Researcher: The target is a leucine-rich repeat protein from Photobacterium: MLRASFLITPLFFTCLHAYAGTDGFVYSKNPDGSENKNIIVDYIGKKKQVIIPNSVTKIGEGAFLGNDLTSITIPNSVTNIGGYAFSKNNLT

The starting nanobody, numbered sequentially along its chain, is: EVQLVESGGGLVQAGGSLRLSCAASGSTSNSYGMGWYRQAPGKQRVVVASIFDSGATVYSNSVKGRFTISRDNAKNTVYLQMNSLKPEDTAVYYCWLQDRYSKDYWGQGTQVTVSS

In silico complex, binder last:
């Protein structure tokens, strides 16, 4: 099993975020390689109705882009929503 | 650039209602999303509700079911209907606009005070 400790590389995106958690949320990484669960950077889950965990303060650019989501619930701790975070979904 | 002008804040008793308005002017054709954030005394500014160019709406769990965001595209105006207000809703409410280049624009803020 491969784990990426950095968000983006052009090489298959280095597995560092391939399985960040069983709920499908991909978090930012601290310099020591541990997860920063305050920041969601991607979503690889299959659920279309998503409840974002209460630890989250920032939703990264494109974090939920293109996931066929039908609903999303944001915790009252979120201070930032990145550009296009919810684009290309089926939210109503 | 984009300018945002909020109105509708004020003092209201718990259980009451207020409607906030935010008029956007300037280069609004690049808008991706609009919405409301709030900042309570001594706390960070946090999301309340957002509405996107697709018409999709997203709510904070603390206001879902009580607050309704809507948009009048002809007036470039977003509204926040706040029902069943609680003292913990007391905050400065900021209008927010995000353009399709991920740039954020903020209004001056309007005070909402909910007394018990």
């Amino acid at each position: 099993m491969l784990r990426a400790s950095f968000l983006i590389t052009p090489l298959f995106f280095t597995c560092l975020h391939a399985y960040a958690g069983t709920d499908g949320f991909v978090y930012s990484k601290n310099p020591d390689g541990s997860e920063n669960k305050n920041i969601i950077v991607d979503y690889i889950g299959k659920k279309k109705q998503v409840i974002i965990p209460n630890s989250v303060t920032k939703i990264g650019e494109g974090a939920f882009l293109g996931n066929d989501l039908t609903s999303i619930t944001i915790p009252n701790s979120v201070t930032n929503i990145g550009g296009y975070a919810f684009s290309k979904n089926n939210l109503t | 650039e984009v300018q945002l002008v909020e109105s509708g804040g004020g003092l209201v008793q718990a259980g009451g209602s207020l409607r906030l308005s935010c008029a956007a002017s300037g280069s609004t054709s690049n808008s991706y999303g609009m919405g409301w954030y709030r900042q309570a005394p001594g706390k960070q500014r946090v999301v309340v509700a957002s509405i996107f160019d697709s018409g999709a709406t997203v709510y904070s769990n603390s206001v879902k079911g009580r607050f309704t965001i809507s948009r009048d595209n002809a007036k470039n105006t977003v509204y926040l209907q706040m029902n069943s207000l609680k003292p913990e809703d007391t905050a400065v409410y900021y209008c927010w606009l995000q353009d399709r280049y991920s740039k954020d624009y903020w209004g001056q803020g309007t005070q909402v005070t909910v007394s018990s």

Modeller: Every structure and every effect on binding here is a computed prediction, not a measurement.

Researcher: The binder's Val58, in CDR2, packs against the target's Ile72 and Ile74. Tighter or looser predicted binding with serine in its place?

Modeller: Far looser, with no reliable bound structure. A small polar side chain probably cannot cover those hydrophobic isoleucines. The starting design remains the current lead.

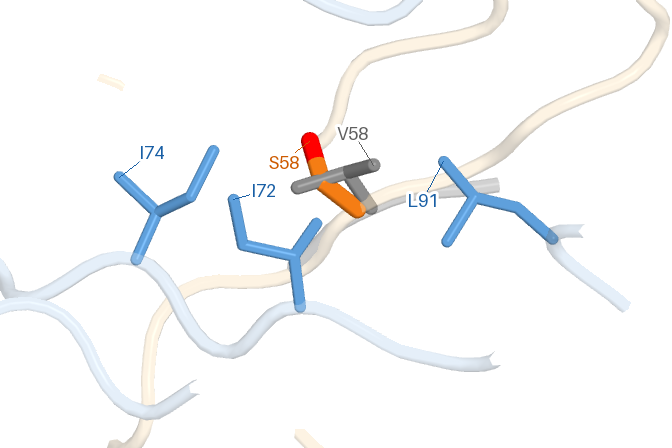
Serine (orange) in place of Val58 (gray), with the target's Ile72, Ile74 and Leu91 (blue). Throughout, dashed lines are the polar contacts of just the one model drawn; only those that persist from model to model count as bonds in the text.

Researcher: Ala56 in CDR2 touches the target's Leu91. Is the mutant with leucine there predicted to bind worse?

Modeller: No, better, and it becomes the current lead. Leu56 lies against the target's Thr70 and Phe86, plausibly burying more nonpolar surface. The binder's Tyr32 gains backbone partners for hydrogen bonding in the target's Phe86 and Ser87, though its Thr57 loses a bond to Thr92.

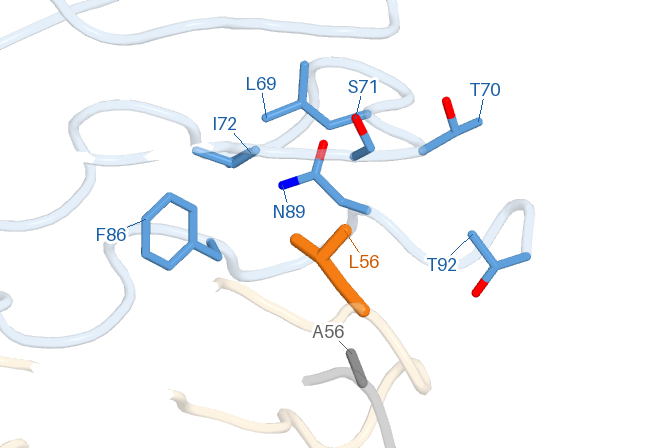
Leucine in place of Ala56, near the target's Thr70 and Phe86.

Researcher: Consider serine in place of that Leu56, leucine in place of Val58, which touches the target's Ile72, Ile74 and Phe86, and threonine in place of CDR3's Gln98, which hydrogen-bonds to the target's Ile81 backbone. What happens?

Modeller: Predicted binding falls sharply, and no convincing complex forms. Disturbed hydrophobic packing could be responsible, but the three edits cannot be separated.

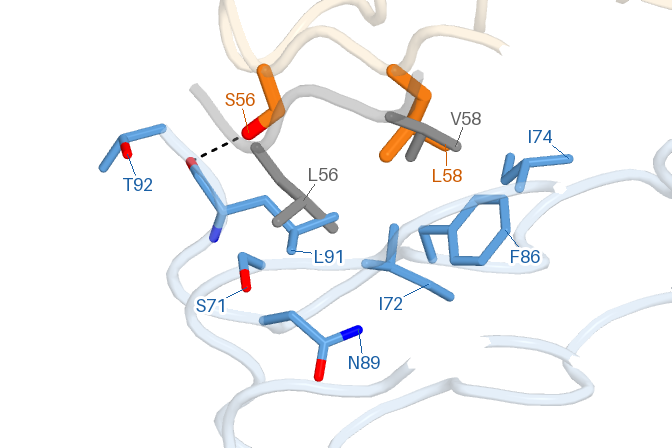
Serine in place of Leu56 and leucine in place of Val58, near the target's Ile72, Ile74 and Phe86.

Researcher: Tyr32 in CDR1 rests on the target's Tyr84 and Ser87, with those backbone hydrogen bonds. Is phenylalanine in its place likely to reinforce the interaction?

Modeller: No, it likely undermines it. The ring keeps its packing, but the bonds go with the hydroxyl. That may be the cost in this design, despite new contacts in CDR2.

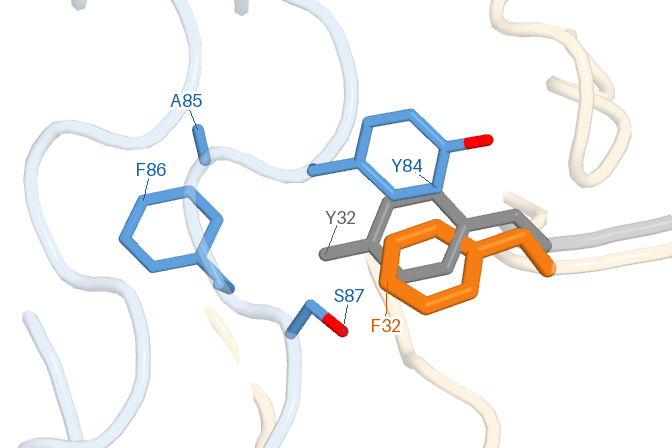
Phenylalanine in place of Tyr32, near the target's Tyr84, Phe86 and Ser87.

Researcher: In CDR2, Phe52 packs against the target's Phe86, and Tyr59 pairs backbones with Ile74. CDR3's Ser102 grazes the target's Glu61, Gly83 and Tyr84. Is leucine in place of both Phe52 and Tyr59, with tyrosine in place of Ser102, expected to increase affinity?

Modeller: No; a large decrease is expected, with no dependable binding arrangement. Losing the ring against Phe86 is one possible cause among the three.

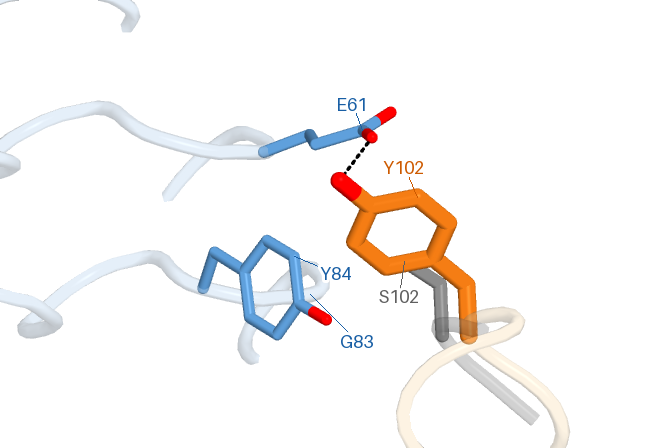
Tyrosine in place of Ser102, near the target's Glu61, Gly83 and Tyr84.

Researcher: Gly55 in CDR2 makes no consistent contact. Tighter or looser with glutamine in its place?

Modeller: Looser, by prediction. Gln55 reaches the target's Leu91 and the binder's Tyr59 gains a backbone bond, but framework Asn61 loses its hydrogen bond to the target's Asn76. The loop may prefer glycine's flexibility.

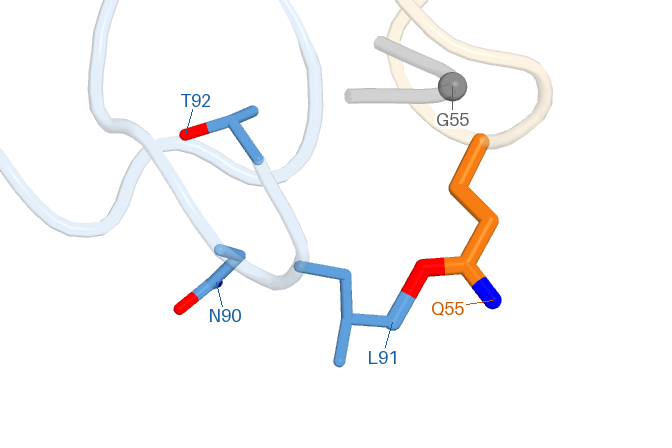
Glutamine in place of Gly55, near the target's Asn90, Leu91 and Thr92.

Researcher: Take methionine in place of CDR2's Ser50, which skims the target's Ile81, proline in place of the contact-free Gly55, and glycine in place of the lightly touching Ser102. Will that bind worse?

Modeller: Yes, it is predicted to. Met50 packs against Ile81, Pro55 brushes Thr70, and Gly102's backbone bonds to Tyr84. However, framework Val46 and Val47 lose the target's Val78, including a backbone pairing, which may outweigh the gains.

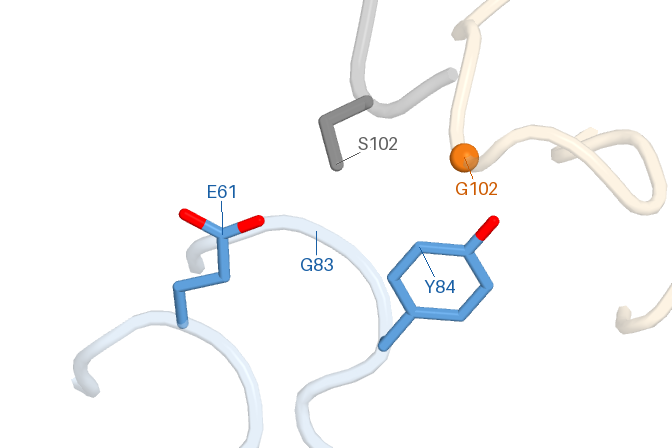
Glycine in place of Ser102, near the target's Glu61, Gly83 and Tyr84.

Researcher: Leu56 lies on the target's Thr70 and Phe86, Thr57 grazes Ile72, and CDR3's Arg100 bonds through its backbone to Tyr84. What happens with methionine in place of Leu56 and tyrosine in place of both Thr57 and Arg100?

Modeller: Computed binding drops steeply, leaving no trustworthy complex. Crowding is conceivable, but no single edit can be blamed.

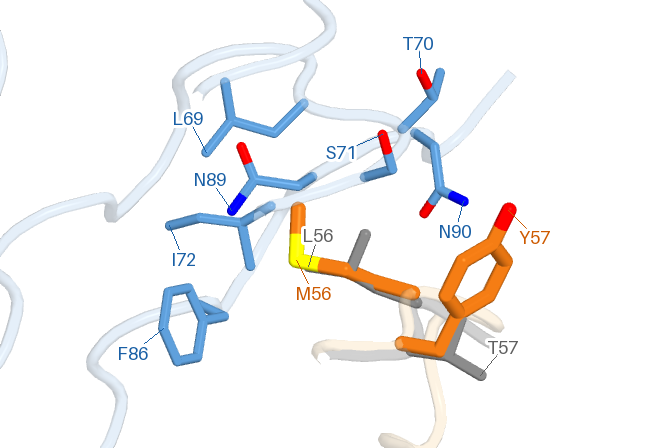
Methionine in place of Leu56 and tyrosine in place of Thr57, near the target's Thr70, Ile72 and Phe86.

Researcher: Back to Phe52, against the target's Phe86. Is threonine in its place, alone, likely to reinforce the interaction?

Modeller: No, it likely undermines it severely, and the binder finds no reliable placement. A short, branched side chain probably cannot replace ring-to-ring packing.

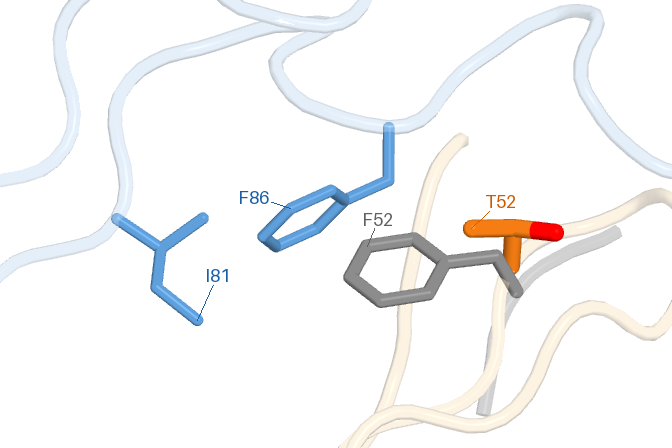
Threonine in place of Phe52, near the target's Ile81 and Phe86.

Researcher: Tyr59 pairs backbones with the target's Ile74. Is phenylalanine in its place expected to increase affinity?

Modeller: No; essentially no change is expected. Phe59 pairs with both Ile72 and Ile74. These are main-chain bonds, so the hydroxyl seems dispensable. The current lead still carries only Leu56.

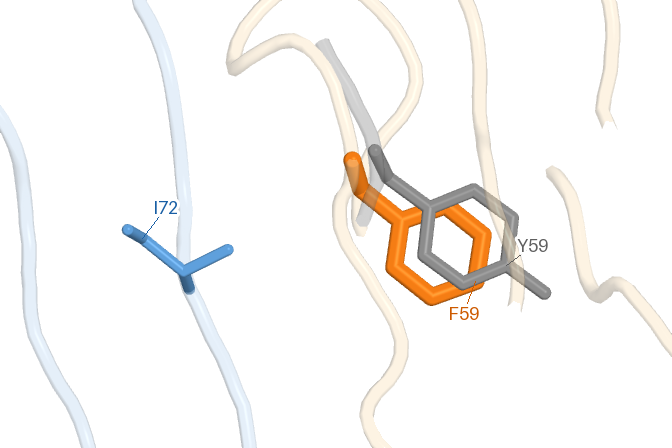
Phenylalanine in place of Tyr59, near the target's Ile72.

Researcher: Ser102 only brushes the target's Glu61, Gly83 and Tyr84. Tighter or looser with glycine in its place, alone?

Modeller: Predicted looser. Gly102 and its neighbour Tyr101 form backbone bonds to Tyr84, but Gln98 loses its bond to the target's Ile81. A more flexible CDR3 may settle less favorably.

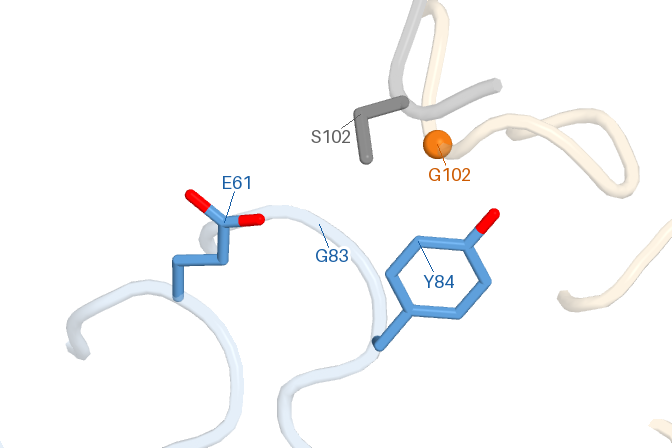
Glycine in place of Ser102, beside the target's Glu61, Gly83 and Tyr84.

Researcher: Next is histidine in place of Phe52, on the target's Phe86; glycine in place of CDR2's Ser54, grazing Asn89 and Asn90; and glutamine in place of Arg100, backbone-bonded to Tyr84. Will this mutant bind worse?

Modeller: No, far better by prediction, and all three enter the current lead. His52 keeps a ring against Phe86, Gly54 also brushes Leu91, and Gln100 has no consistent contact. The binder's Asp53 now packs on Ser87, and Leu56 adds Leu69 and Asn89, while Tyr32 and Asn61 lose hydrogen bonds. CDR2 may sit more snugly, though no edit can take the credit alone.

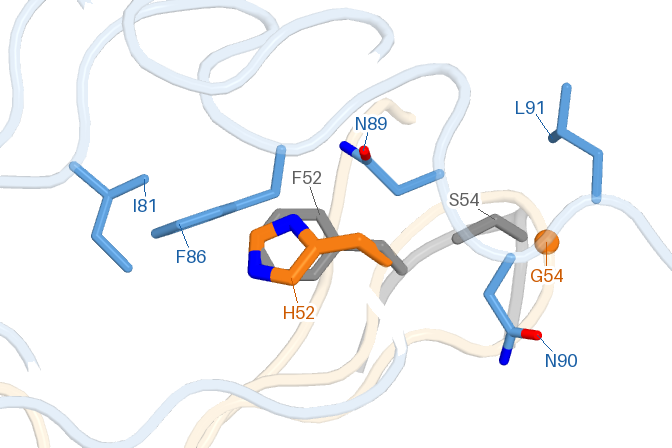
Histidine in place of Phe52 and glycine in place of Ser54, near the target's Phe86, Asn89 and Asn90.

Researcher: Tyr32 now just packs against the target's Tyr84. What happens with threonine in its place?

Modeller: Predicted binding increases, and Thr32 joins the current lead. It still meets Tyr84, while Gln98 loses a bond to that residue's backbone, so the contacts don't explain the gain. With its hydrogen bonds already gone, the tyrosine perhaps had little left to offer.

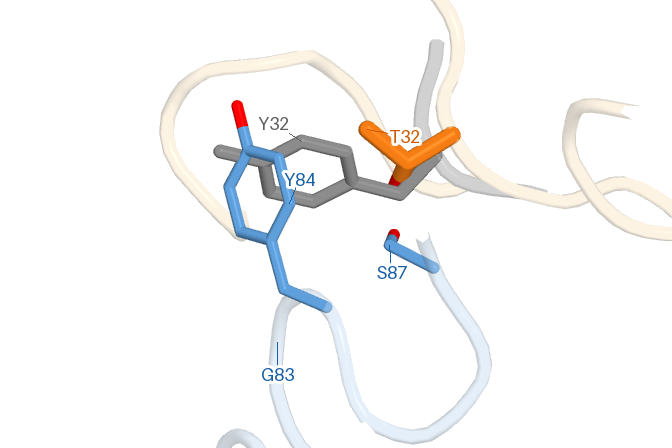
Threonine in place of Tyr32, near the target's Gly83, Tyr84 and Ser87.

Researcher: In this lead, Gln100's backbone bonds to the target's Tyr84. Is isoleucine in its place likely to reinforce the interaction?

Modeller: No, it likely undermines it. The backbone bond survives, so the contacts give no reason. Isoleucine may simply leave a hydrophobic group exposed.

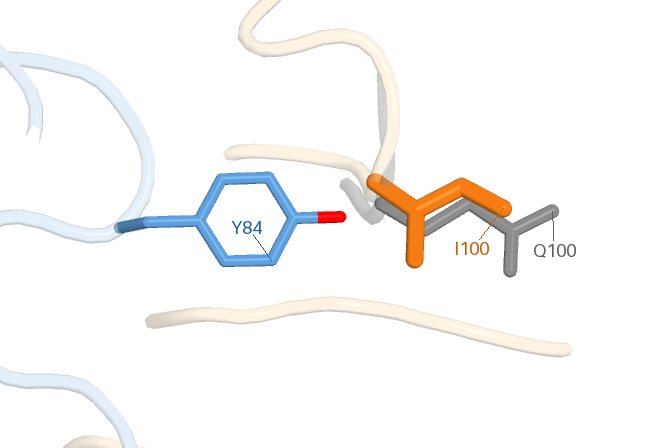
Isoleucine in place of Gln100, near the target's Tyr84.

Researcher: Asp53 in CDR2 packs against the target's Ser87 and hydrogen-bonds to it and to the Lys88 backbone. Is threonine in its place expected to increase affinity?

Modeller: No; a decrease is expected. Thr53 only skims Ser87 and Asn89, and both bonds disappear. The carboxylate seems better suited to accepting hydrogen bonds from this loop.

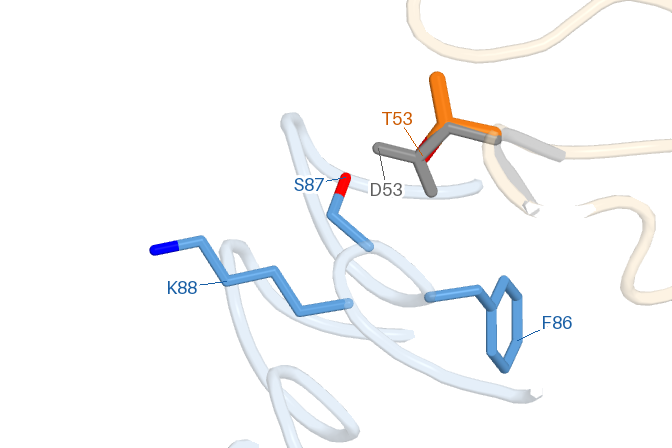
Threonine in place of Asp53, near the target's Phe86, Ser87 and Lys88.

Researcher: His52 rests on the target's Phe86. Tighter or looser with isoleucine in its place?

Modeller: Far looser in the prediction, with no credible complex. Hydrophobicity alone appears insufficient: phenylalanine and histidine, the residues tolerated here, share a flat aromatic ring.

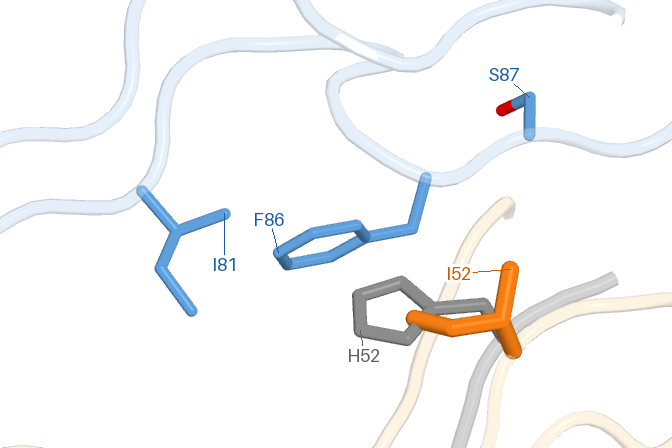
Isoleucine in place of His52, near the target's Ile81, Phe86 and Ser87.

Researcher: Trp96 in CDR3 packs against the target's Ile81. Will the mutant with phenylalanine there bind worse?

Modeller: Yes, much worse by prediction. Phe96 makes no lasting contact, probably because its smaller ring falls short of Ile81. Asp53 also loses its packing on the target's Ser87, and new bonds from the binder's Ser60 and Ser62 to Asn76 do not compensate.

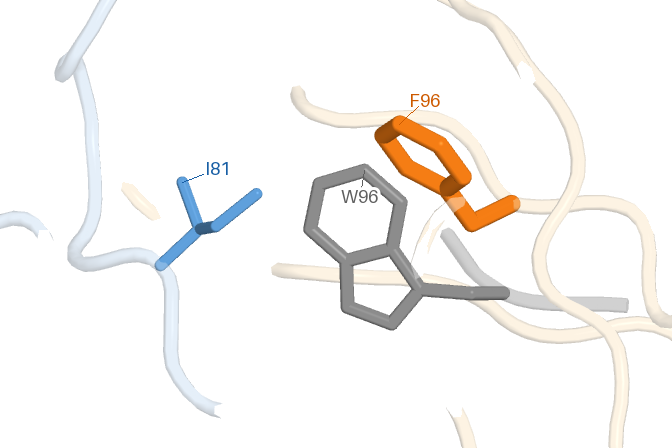
Phenylalanine in place of Trp96, near the target's Ile81.

Researcher: Which design is best overall, and what does this target want?

Modeller: The best carries Thr32, His52, Gly54, Leu56 and Gln100, and is predicted to bind far better than the start, with a confidently modelled interface. Its sequence is: EVQLVESGGGLVQAGGSLRLSCAASGSTSNSTGMGWYRQAPGKQRVVVASIHDGGLTVYSNSVKGRFTISRDNAKNTVYLQMNSLKPEDTAVYYCWLQDQYSKDYWGQGTQVTVSS

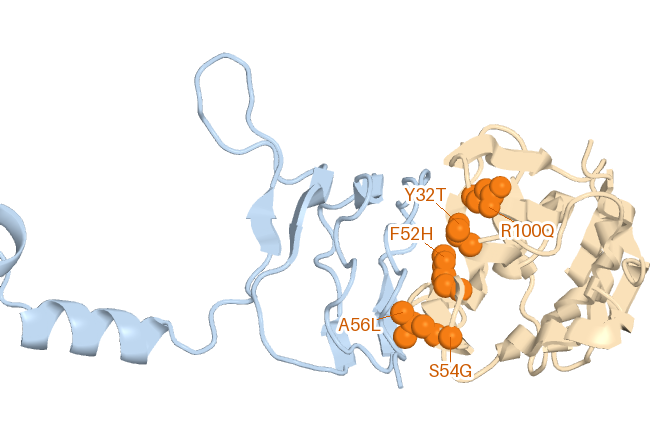
The final complex, with the target pale blue, the binder pale orange and side chains that differ from the start as orange spheres.

Modeller: The predictions favor covering the target's hydrophobic residues with well-fitted side chains: an aromatic ring at binder position 52 against Phe86, leucine at 56 over Leu69, Thr70 and Phe86, valine at 58 on Ile72 and Ile74, and tryptophan at 96 on Ile81.

Around these, they favor aspartate at 53 for the target's Ser87 and Lys88, and threonine at 32 beside Tyr84 in the final setting. Backbone bonds run from the binder's Val47 to Val78, Tyr59 to Ile72 and Ile74, Asn61 to Ile74, and Gln100 to Tyr84, while Gln98 bonds to the Ile81 backbone. Position 59 accepts tyrosine or phenylalanine.

They disfavor non-aromatic residues at 52, serine at 58, a smaller ring at 96, isoleucine at 100, and replacing Gly55 or Ser102 in the ways tried. An added contact is no guarantee of better predicted binding, especially when an existing one is lost.